# Redesigning a minibinder against TrbA

The target is conjugal transfer protein TrbA from Hyphomicrobiales, possibly just one domain of it.

Target sequence: MNLRNVFGLNLQRLRRERRLSQEQLAHLAGCARAYLSGAEAGRRNATLDTVEALATVLEVEPADLLKYPAAGREKR

Starting binder sequence: MSEEEEEEAAEREVRRIFSKPYLKLNRMAEEGASDEELRRFYRAARRMGRERRRGLSPRARRVMDRLMRMLRRRYREVRRERRRRR

The two are predicted to dock like this:
């Protein structure tokens, strides 16, 4: 699993936990809705500033967006 | 620091400050906060927005105003949803 896919999975999980649509998160974080759609699909190479902006809005540490699933925990 | 970098930094700061009320409102609604608690919170967030607006550039003000409209819409939705469930 590559880092872009990890970022996308964490982003989607954390967004849904907070009851946010992609459009709502985009408005809060200052990015395009299309960007979030691509990011969640693992298609975006996010800048560090973007990771920080999303982490701030989601009220997590930037590392939480980049955290690989535990071995065998996140379905492998 | 260039003028564009200063504007971007100002916009990031506004998003940092004014995203928090939106998430807290969602948490308050999920946790069953009273109508009075929701109203007090929303009015306090509006007051903070008015106070901070004066120190913002036109670009940063537009960002803040957009986020405050988003908050207002969410506040109205939460009140409406709670009323239907009573």
């Amino acid at each position: 699993m590559n880092l872009r896919n990890v970022f996308g999975l964490n982003l989607q999980r954390l967004r849904r936990e907070r009851r946010l649509s992609q459009e709502q998160l985009a408005h809060l974080a200052g990015c395009a809705r299309a960007y979030l759609s691509g990011a969640e699909a693992g298609r975006r190479n996010a800048t560090l500033d973007t990771v920080e902006a999303l982490a701030t809005v989601l009220e997590v540490e930037p590392a939480d967006l980049l955290k690989y699933p535990a071995a065998g925990r996140e379905k492998r | 620091m260039s003028e564009e970098e200063e504007e971007e930094a100002a916009e990031r700061e506004v998003r940092r400050i004014f995203s928090k009320p939106y998430l807290k409102l969602n948490r308050m609604a999920e946790e069953g906060a009273s109508d009075e608690e929701l109203r007090r919170f929303y009015r306090a967030a509006r007051r903070m927005g008015r106070e901070r607006r004066r120190g913002l550039s036109p670009r940063a003000r537009r960002v803040m105003d957009r986020l405050m409209r988003m908050l207002r819409r969410r506040y109205r939705e939460v009140r409406r949803e709670r009323r239907r469930r009573r």

Every structure and binding outcome here is a computed prediction, not a measurement.

## p.Tyr22Phe

The first design makes the replacement p.Tyr22Phe in the binder's helix 1, and predicted binding improves. Both rings rest against target Leu20, Gln24 and Leu28, but phenylalanine gives up tyrosine's hydrogen bond to Gln24. A plain nonpolar ring may suit this leucine-lined patch better. Nearby, binder Asn26 gains a hydrogen bond to the backbone of target Arg19. This design becomes the parent, the base for further replacements.

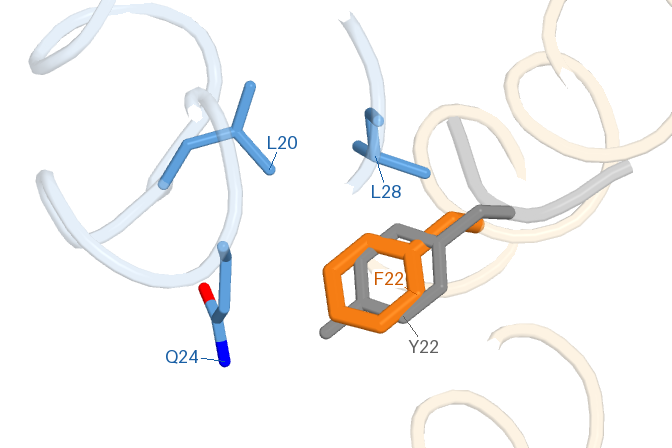
p.Tyr22Phe, with the old side chain in gray, the new one in orange, and target Leu20, Gln24 and Leu28 in blue. Each close-up shows one of several predicted models, with close polar atoms joined by dashes; only those that persist from model to model count as bonds in the text.

## p.Arg15Glu and p.Arg66Gly

My read on p.Arg15Glu with p.Arg66Gly is a large loss in predicted affinity. In the parent, Arg15 on helix 1 hydrogen-bonds to the backbone of target His27 and lies against Leu28 and Gly30, while binder Arg66 meets His27 from helix 3. The new design cannot be placed reliably. Glutamate cannot donate that hydrogen bond, and glycine tends to loosen helices, so either could be responsible.

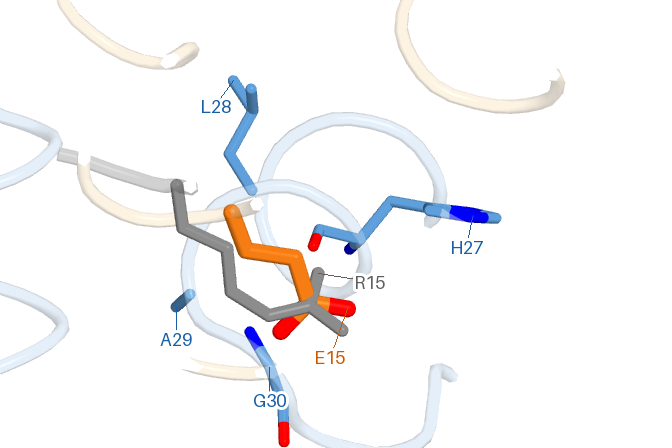
p.Arg15Glu beside target His27, Leu28, Ala29 and Gly30.

## p.Lys20His, p.Leu23Val and p.Arg27Thr

Within helix 1, p.Lys20His, p.Leu23Val and p.Arg27Thr together sharply decrease modelled affinity. All three original residues reach target Glu59: Lys20 grazes it, Arg27 forms a salt bridge, and Leu23 sits against it and target Arg18 and Leu20. No dependable binding arrangement emerges, perhaps because the shorter side chains sacrifice both reach and charge pairing.

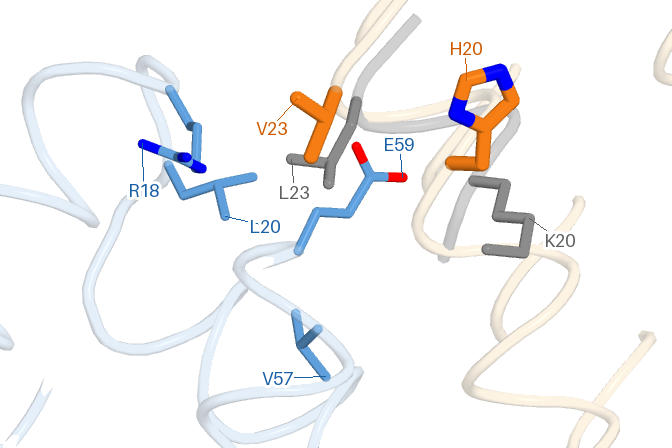
p.Leu23Val and p.Lys20His with target Arg18, Leu20, Val57 and Glu59.

## p.Arg15Met

For p.Arg15Met alone, the prediction is much weaker binding than the parent's. Methionine only brushes target Leu28, Ala29 and Thr56, and the hydrogen bond to the His27 backbone disappears. Binder Arg66 and Leu67 also lose touch with that histidine, suggesting that Arg15 helps hold both helices against the target.

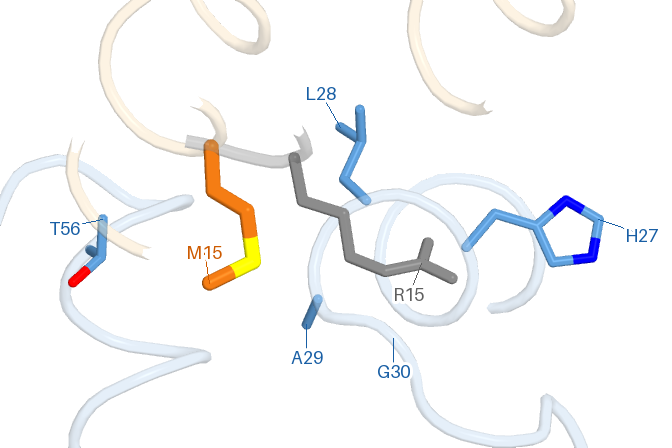
p.Arg15Met near target His27, Leu28, Ala29, Gly30 and Thr56.

## p.Pro21Val and p.Arg85Ala

The pair p.Pro21Val and p.Arg85Ala reads as a gain in predicted affinity. Neither position, in helices 1 and 3 respectively, holds a lasting target contact before or after. Elsewhere, binder Arg73 gains a salt bridge to target Glu23, while some contacts with target Thr56 and Leu28 fade. Removing a proline may steady helix 1, though its contribution is not isolated. Both replacements carry forward.

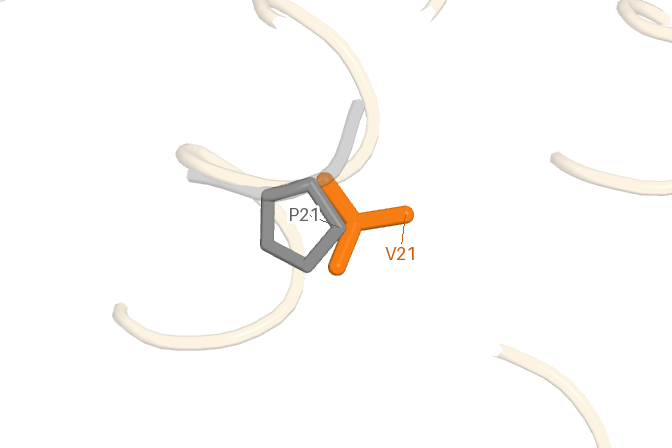
p.Pro21Val, with no target residue close enough to draw.

## p.Glu7Ala

Early in helix 1, p.Glu7Ala leaves the binder's expected affinity about the same. Neither side chain engages the target, so this charge appears dispensable. The parent stays.

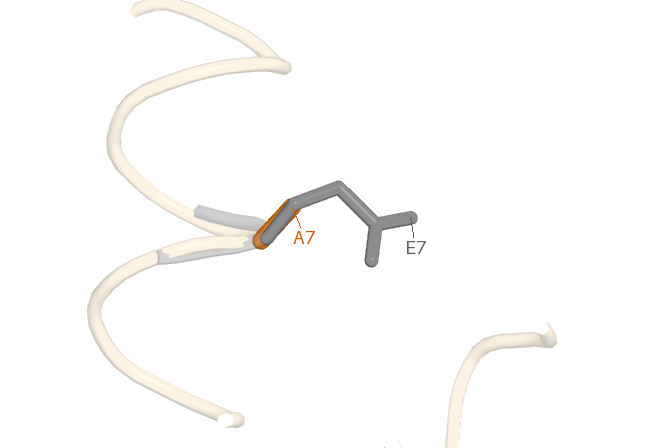
p.Glu7Ala, with no target residue nearby.

## p.Arg79Met

With p.Arg79Met, predicted binding is essentially unchanged from the parent. This helix 3 position makes no sustained target contact as arginine or methionine, which probably explains the indifference. The replacement is not kept.

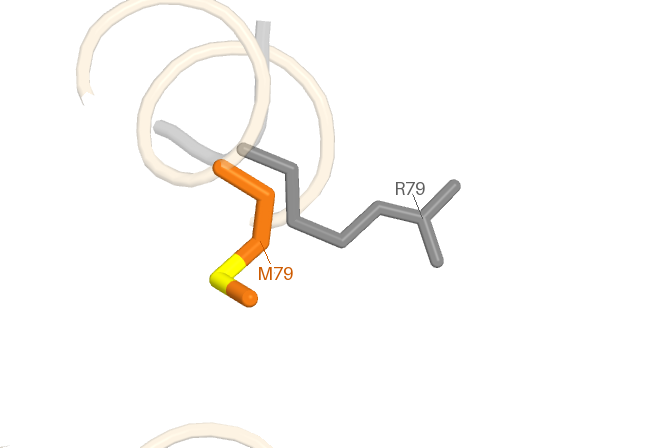
p.Arg79Met, with the target out of drawing range.

## p.Phe22Met and p.Leu23Arg

My read on p.Phe22Met with p.Leu23Arg is a steep drop in computed affinity. Binder Met22 still meets target Leu20 and Gln24 but misses Leu28. Binder Arg23 forms a salt bridge with target Glu59, yet brings its positive charge close to target Arg18. Binder Asn26 also loses its hydrogen bond to the Arg18 backbone. New backbone hydrogen bonds to target Leu28 and Val57 apparently cannot compensate.

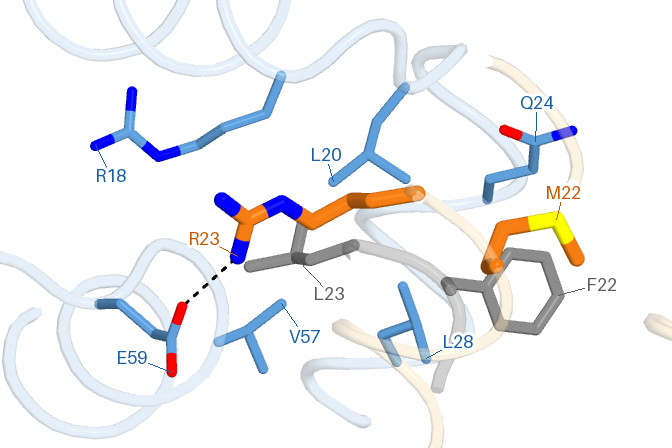
p.Leu23Arg and p.Phe22Met among target Arg18, Leu20, Gln24, Leu28, Val57 and Glu59.

## p.Arg53Phe

In the binder's helix 2, p.Arg53Phe does not appreciably alter modelled affinity. Neither residue settles against the target. The salt bridge from binder Arg73 to target Glu23 disappears, which suggests that it contributes little. The parent is retained.

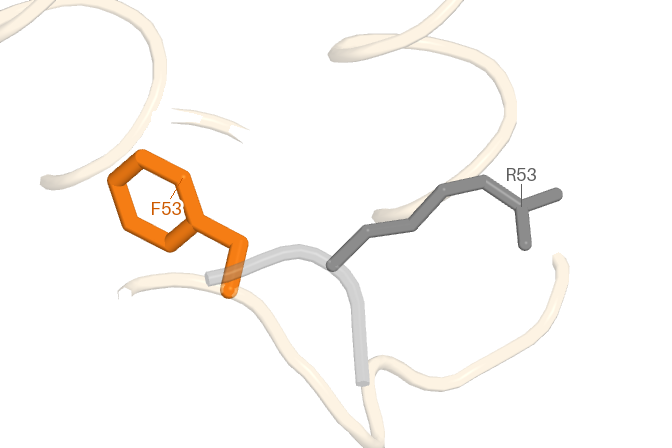
p.Arg53Phe, with no target residue in range.

## p.Glu30Asp, p.Leu67Tyr and p.Arg74Leu

Combining p.Glu30Asp, p.Leu67Tyr and p.Arg74Leu greatly weakens predicted binding. The parent's Glu30, on helix 1, forms a salt bridge with target Arg19. On helix 3, Leu67 leans on target His27 and Arg74 skims target Gln24. Aspartate might fall short or tyrosine might crowd the histidine, but the new complex is too uncertain to tell.

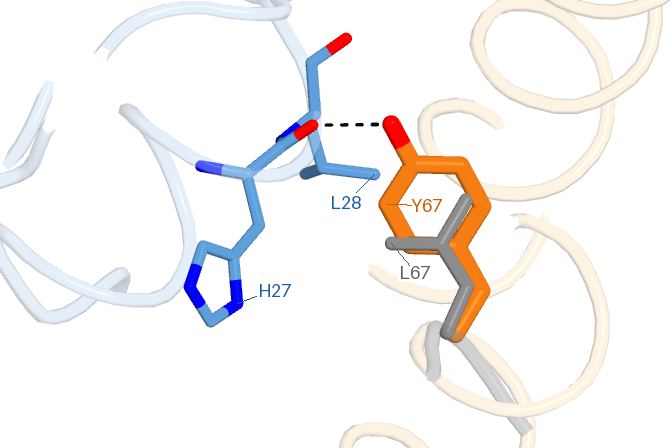
p.Leu67Tyr beside target His27 and Leu28.

## p.Leu23Arg, p.Asn26His and p.Glu30Asp

I read p.Leu23Arg, p.Asn26His and p.Glu30Asp as a large loss in expected affinity. The original residues line one face of helix 1, opposite target Arg18, Arg19 and Leu20, with Asn26 hydrogen-bonding to the backbone of both arginines. The design finds no convincing fit, plausibly because this whole stretch is disturbed at once.

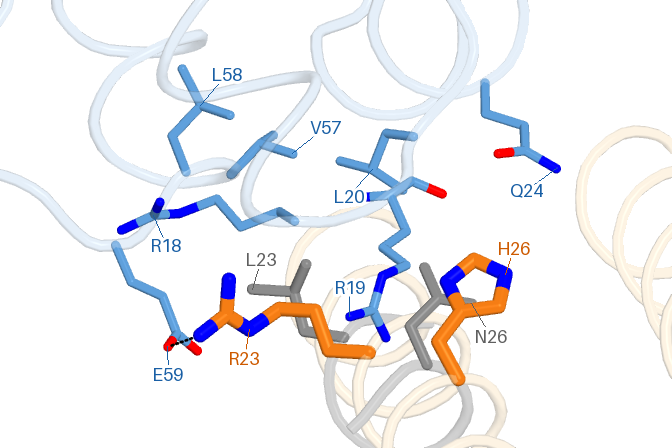
p.Leu23Arg and p.Asn26His with target residues including Arg18, Arg19, Leu20 and Glu59.

## p.Arg15Met, p.Phe22Leu and p.Arg73Lys

Together, p.Arg15Met, p.Phe22Leu and p.Arg73Lys strongly decrease the binder's predicted affinity. They alter the residues that engage target His27, the Leu20 and Leu28 patch, and Glu23, respectively, and the binder's placement becomes uncertain. Met15 is already damaging alone, so this design says little about the other two replacements.

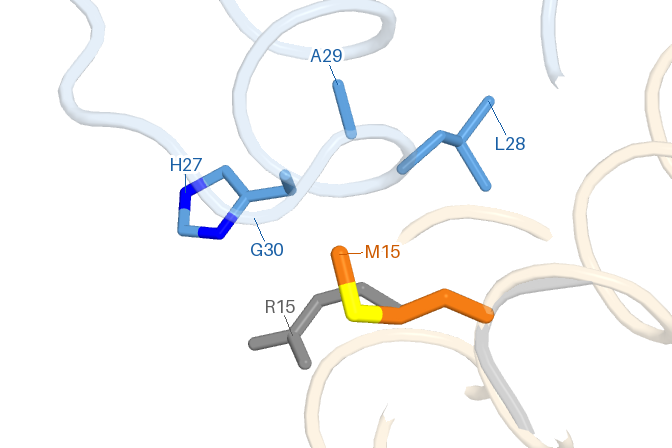
p.Arg15Met laid onto the earlier design's pose, with target His27, Leu28, Ala29 and Gly30.

## p.Asn26Ser

For p.Asn26Ser, modelled binding is far weaker than the parent's. Asparagine hydrogen-bonds to the backbone of target Arg18 and Arg19, whereas serine keeps no stable contact. Serine is polar too, but probably too short to span the gap. Binder Met70 gains contact with target Leu28, and binder Arg73 loses its salt bridge.

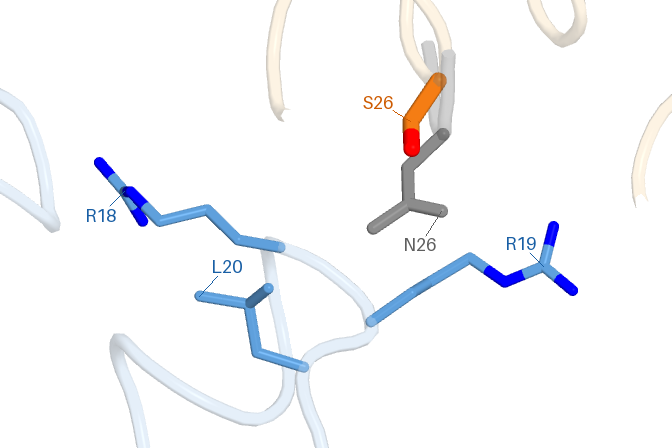
p.Asn26Ser opposite target Arg18, Arg19 and Leu20.

## p.Ile17Phe, p.Ser19Ala and p.Val78Ile

My read on p.Ile17Phe, p.Ser19Ala and p.Val78Ile is a gain in predicted affinity. Only binder position 19, in helix 1, consistently touches the target, meeting Val57 before and after. Alanine favors helices and may suit that nonpolar neighbor better, but the contacts do not reveal which replacement helps. All three enter the new parent.

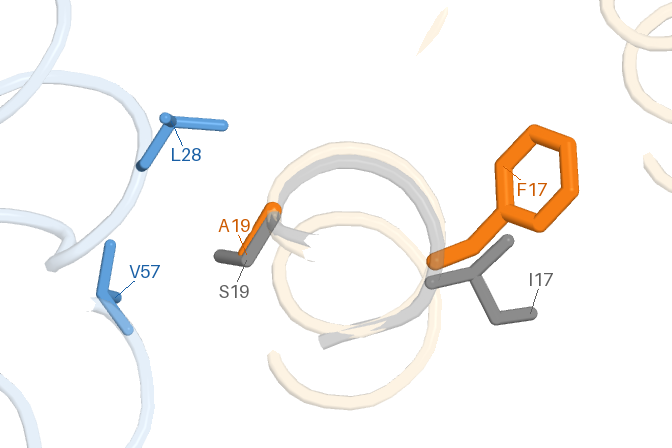
p.Ser19Ala and p.Ile17Phe with target Leu28 and Val57.

## p.Asn26Leu

Within the binder, p.Asn26Leu greatly reduces computed affinity. Leucine touches target Leu20 but cannot make asparagine's hydrogen bonds to the Arg18 and Arg19 backbone. Taken with the serine result, this suggests that position 26 needs both reach and a polar tip.

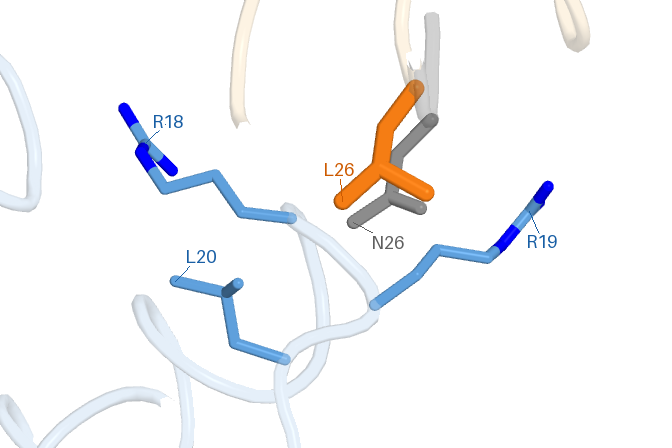
p.Asn26Leu opposite target Arg18, Arg19 and Leu20.

## p.Phe22Tyr and p.Arg73Glu

With p.Phe22Tyr and p.Arg73Glu, predicted binding falls far below the parent's. Tyrosine restores the hydrogen bond to target Gln24, while binder Met70 loses contact with target Glu23. Binder position 73 has no persistent contact in this parent or the new design. The first design casts suspicion on tyrosine, although glutamate could also repel target Glu23.

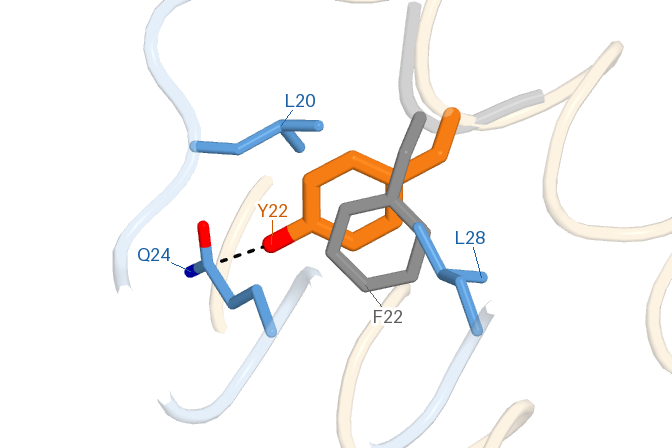
p.Phe22Tyr against target Leu20, Gln24 and Leu28.

## p.Phe22Leu, p.Leu23Arg and p.Arg74Lys

The set p.Phe22Leu, p.Leu23Arg and p.Arg74Lys reads as a heavy loss in modelled affinity, and no trustworthy complex results. The parent's Arg74 only grazes target Arg19 and Gln24. Likelier causes are losing the ring against target Leu20 and Leu28, or adding positive charge beside target Arg18.

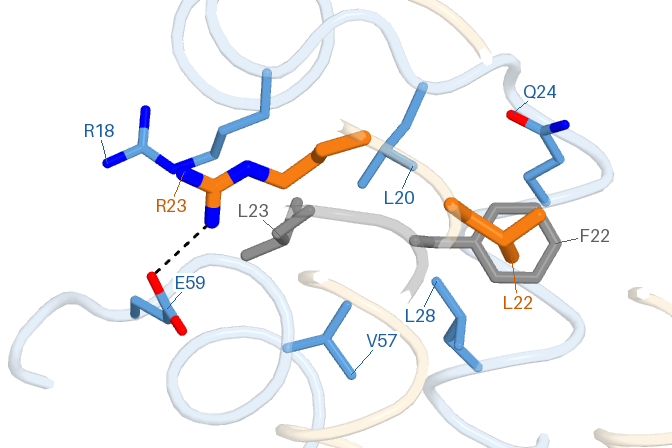
p.Leu23Arg and p.Phe22Leu among target Arg18, Leu20, Gln24, Leu28, Val57 and Glu59.

## p.Pro58Glu and p.Arg73Glu

In helix 3, p.Pro58Glu and p.Arg73Glu leave predicted affinity about the same, and the parent stands. Neither position maintains a target contact before or after. Since Glu73 is tolerated here, Tyr22 probably accounts for the loss when those two are paired.

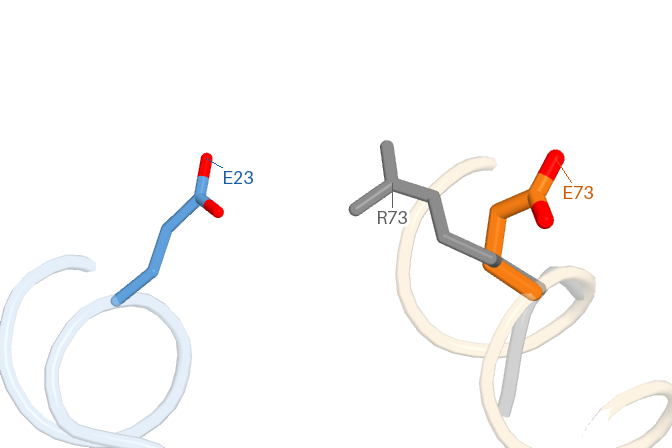
p.Arg73Glu near target Glu23.

## The final design

The best design carries p.Ile17Phe, p.Ser19Ala, p.Pro21Val, p.Tyr22Phe, p.Val78Ile and p.Arg85Ala. Its predicted binding is far better than the starting binder's, and its interface is modelled with confidence.

Final sequence: MSEEEEEEAAEREVRRFFAKVFLKLNRMAEEGASDEELRRFYRAARRMGRERRRGLSPRARRVMDRLMRMLRRRYREIRRERRRAR

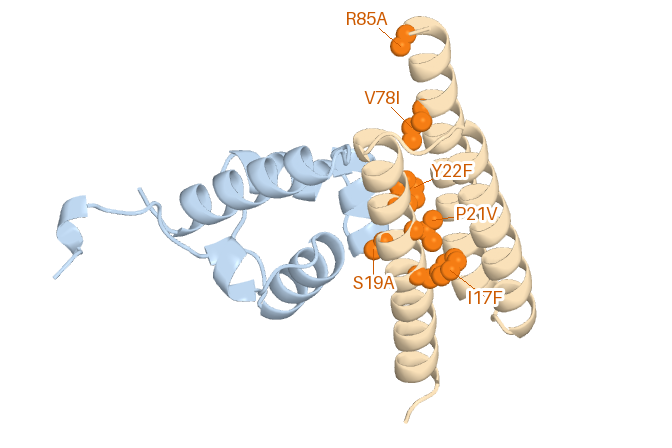
The final complex, with the target in pale blue, the binder in pale orange, and side chains that differ from the start as orange spheres.

## What TrbA wants from a binder

The predictions favor an interface carried by helix 1, with hydrogen bonds to the target's backbone on either side of a nonpolar center. Binder Arg15 bonds to target His27, and binder Asn26 to target Arg18 and Arg19. Between them, Phe22 covers target Leu20, Gln24 and Leu28, Leu23 offers an uncharged surface beside target Arg18, and little Ala19 meets target Val57.

Binder Arg27 and Glu30 pair with target Glu59 and Arg19, while Arg66, Leu67 and Met70 from helix 3 gather around target His27. Their individual importance is untested.

The predictions disfavor methionine at binder position 15, serine or leucine at 26, and tyrosine at 22, despite its extra hydrogen bond. Every design with arginine at 23 also fares badly, though always alongside other replacements. Changes confined to positions away from the interface are neutral or helpful, making those positions the safer places to experiment.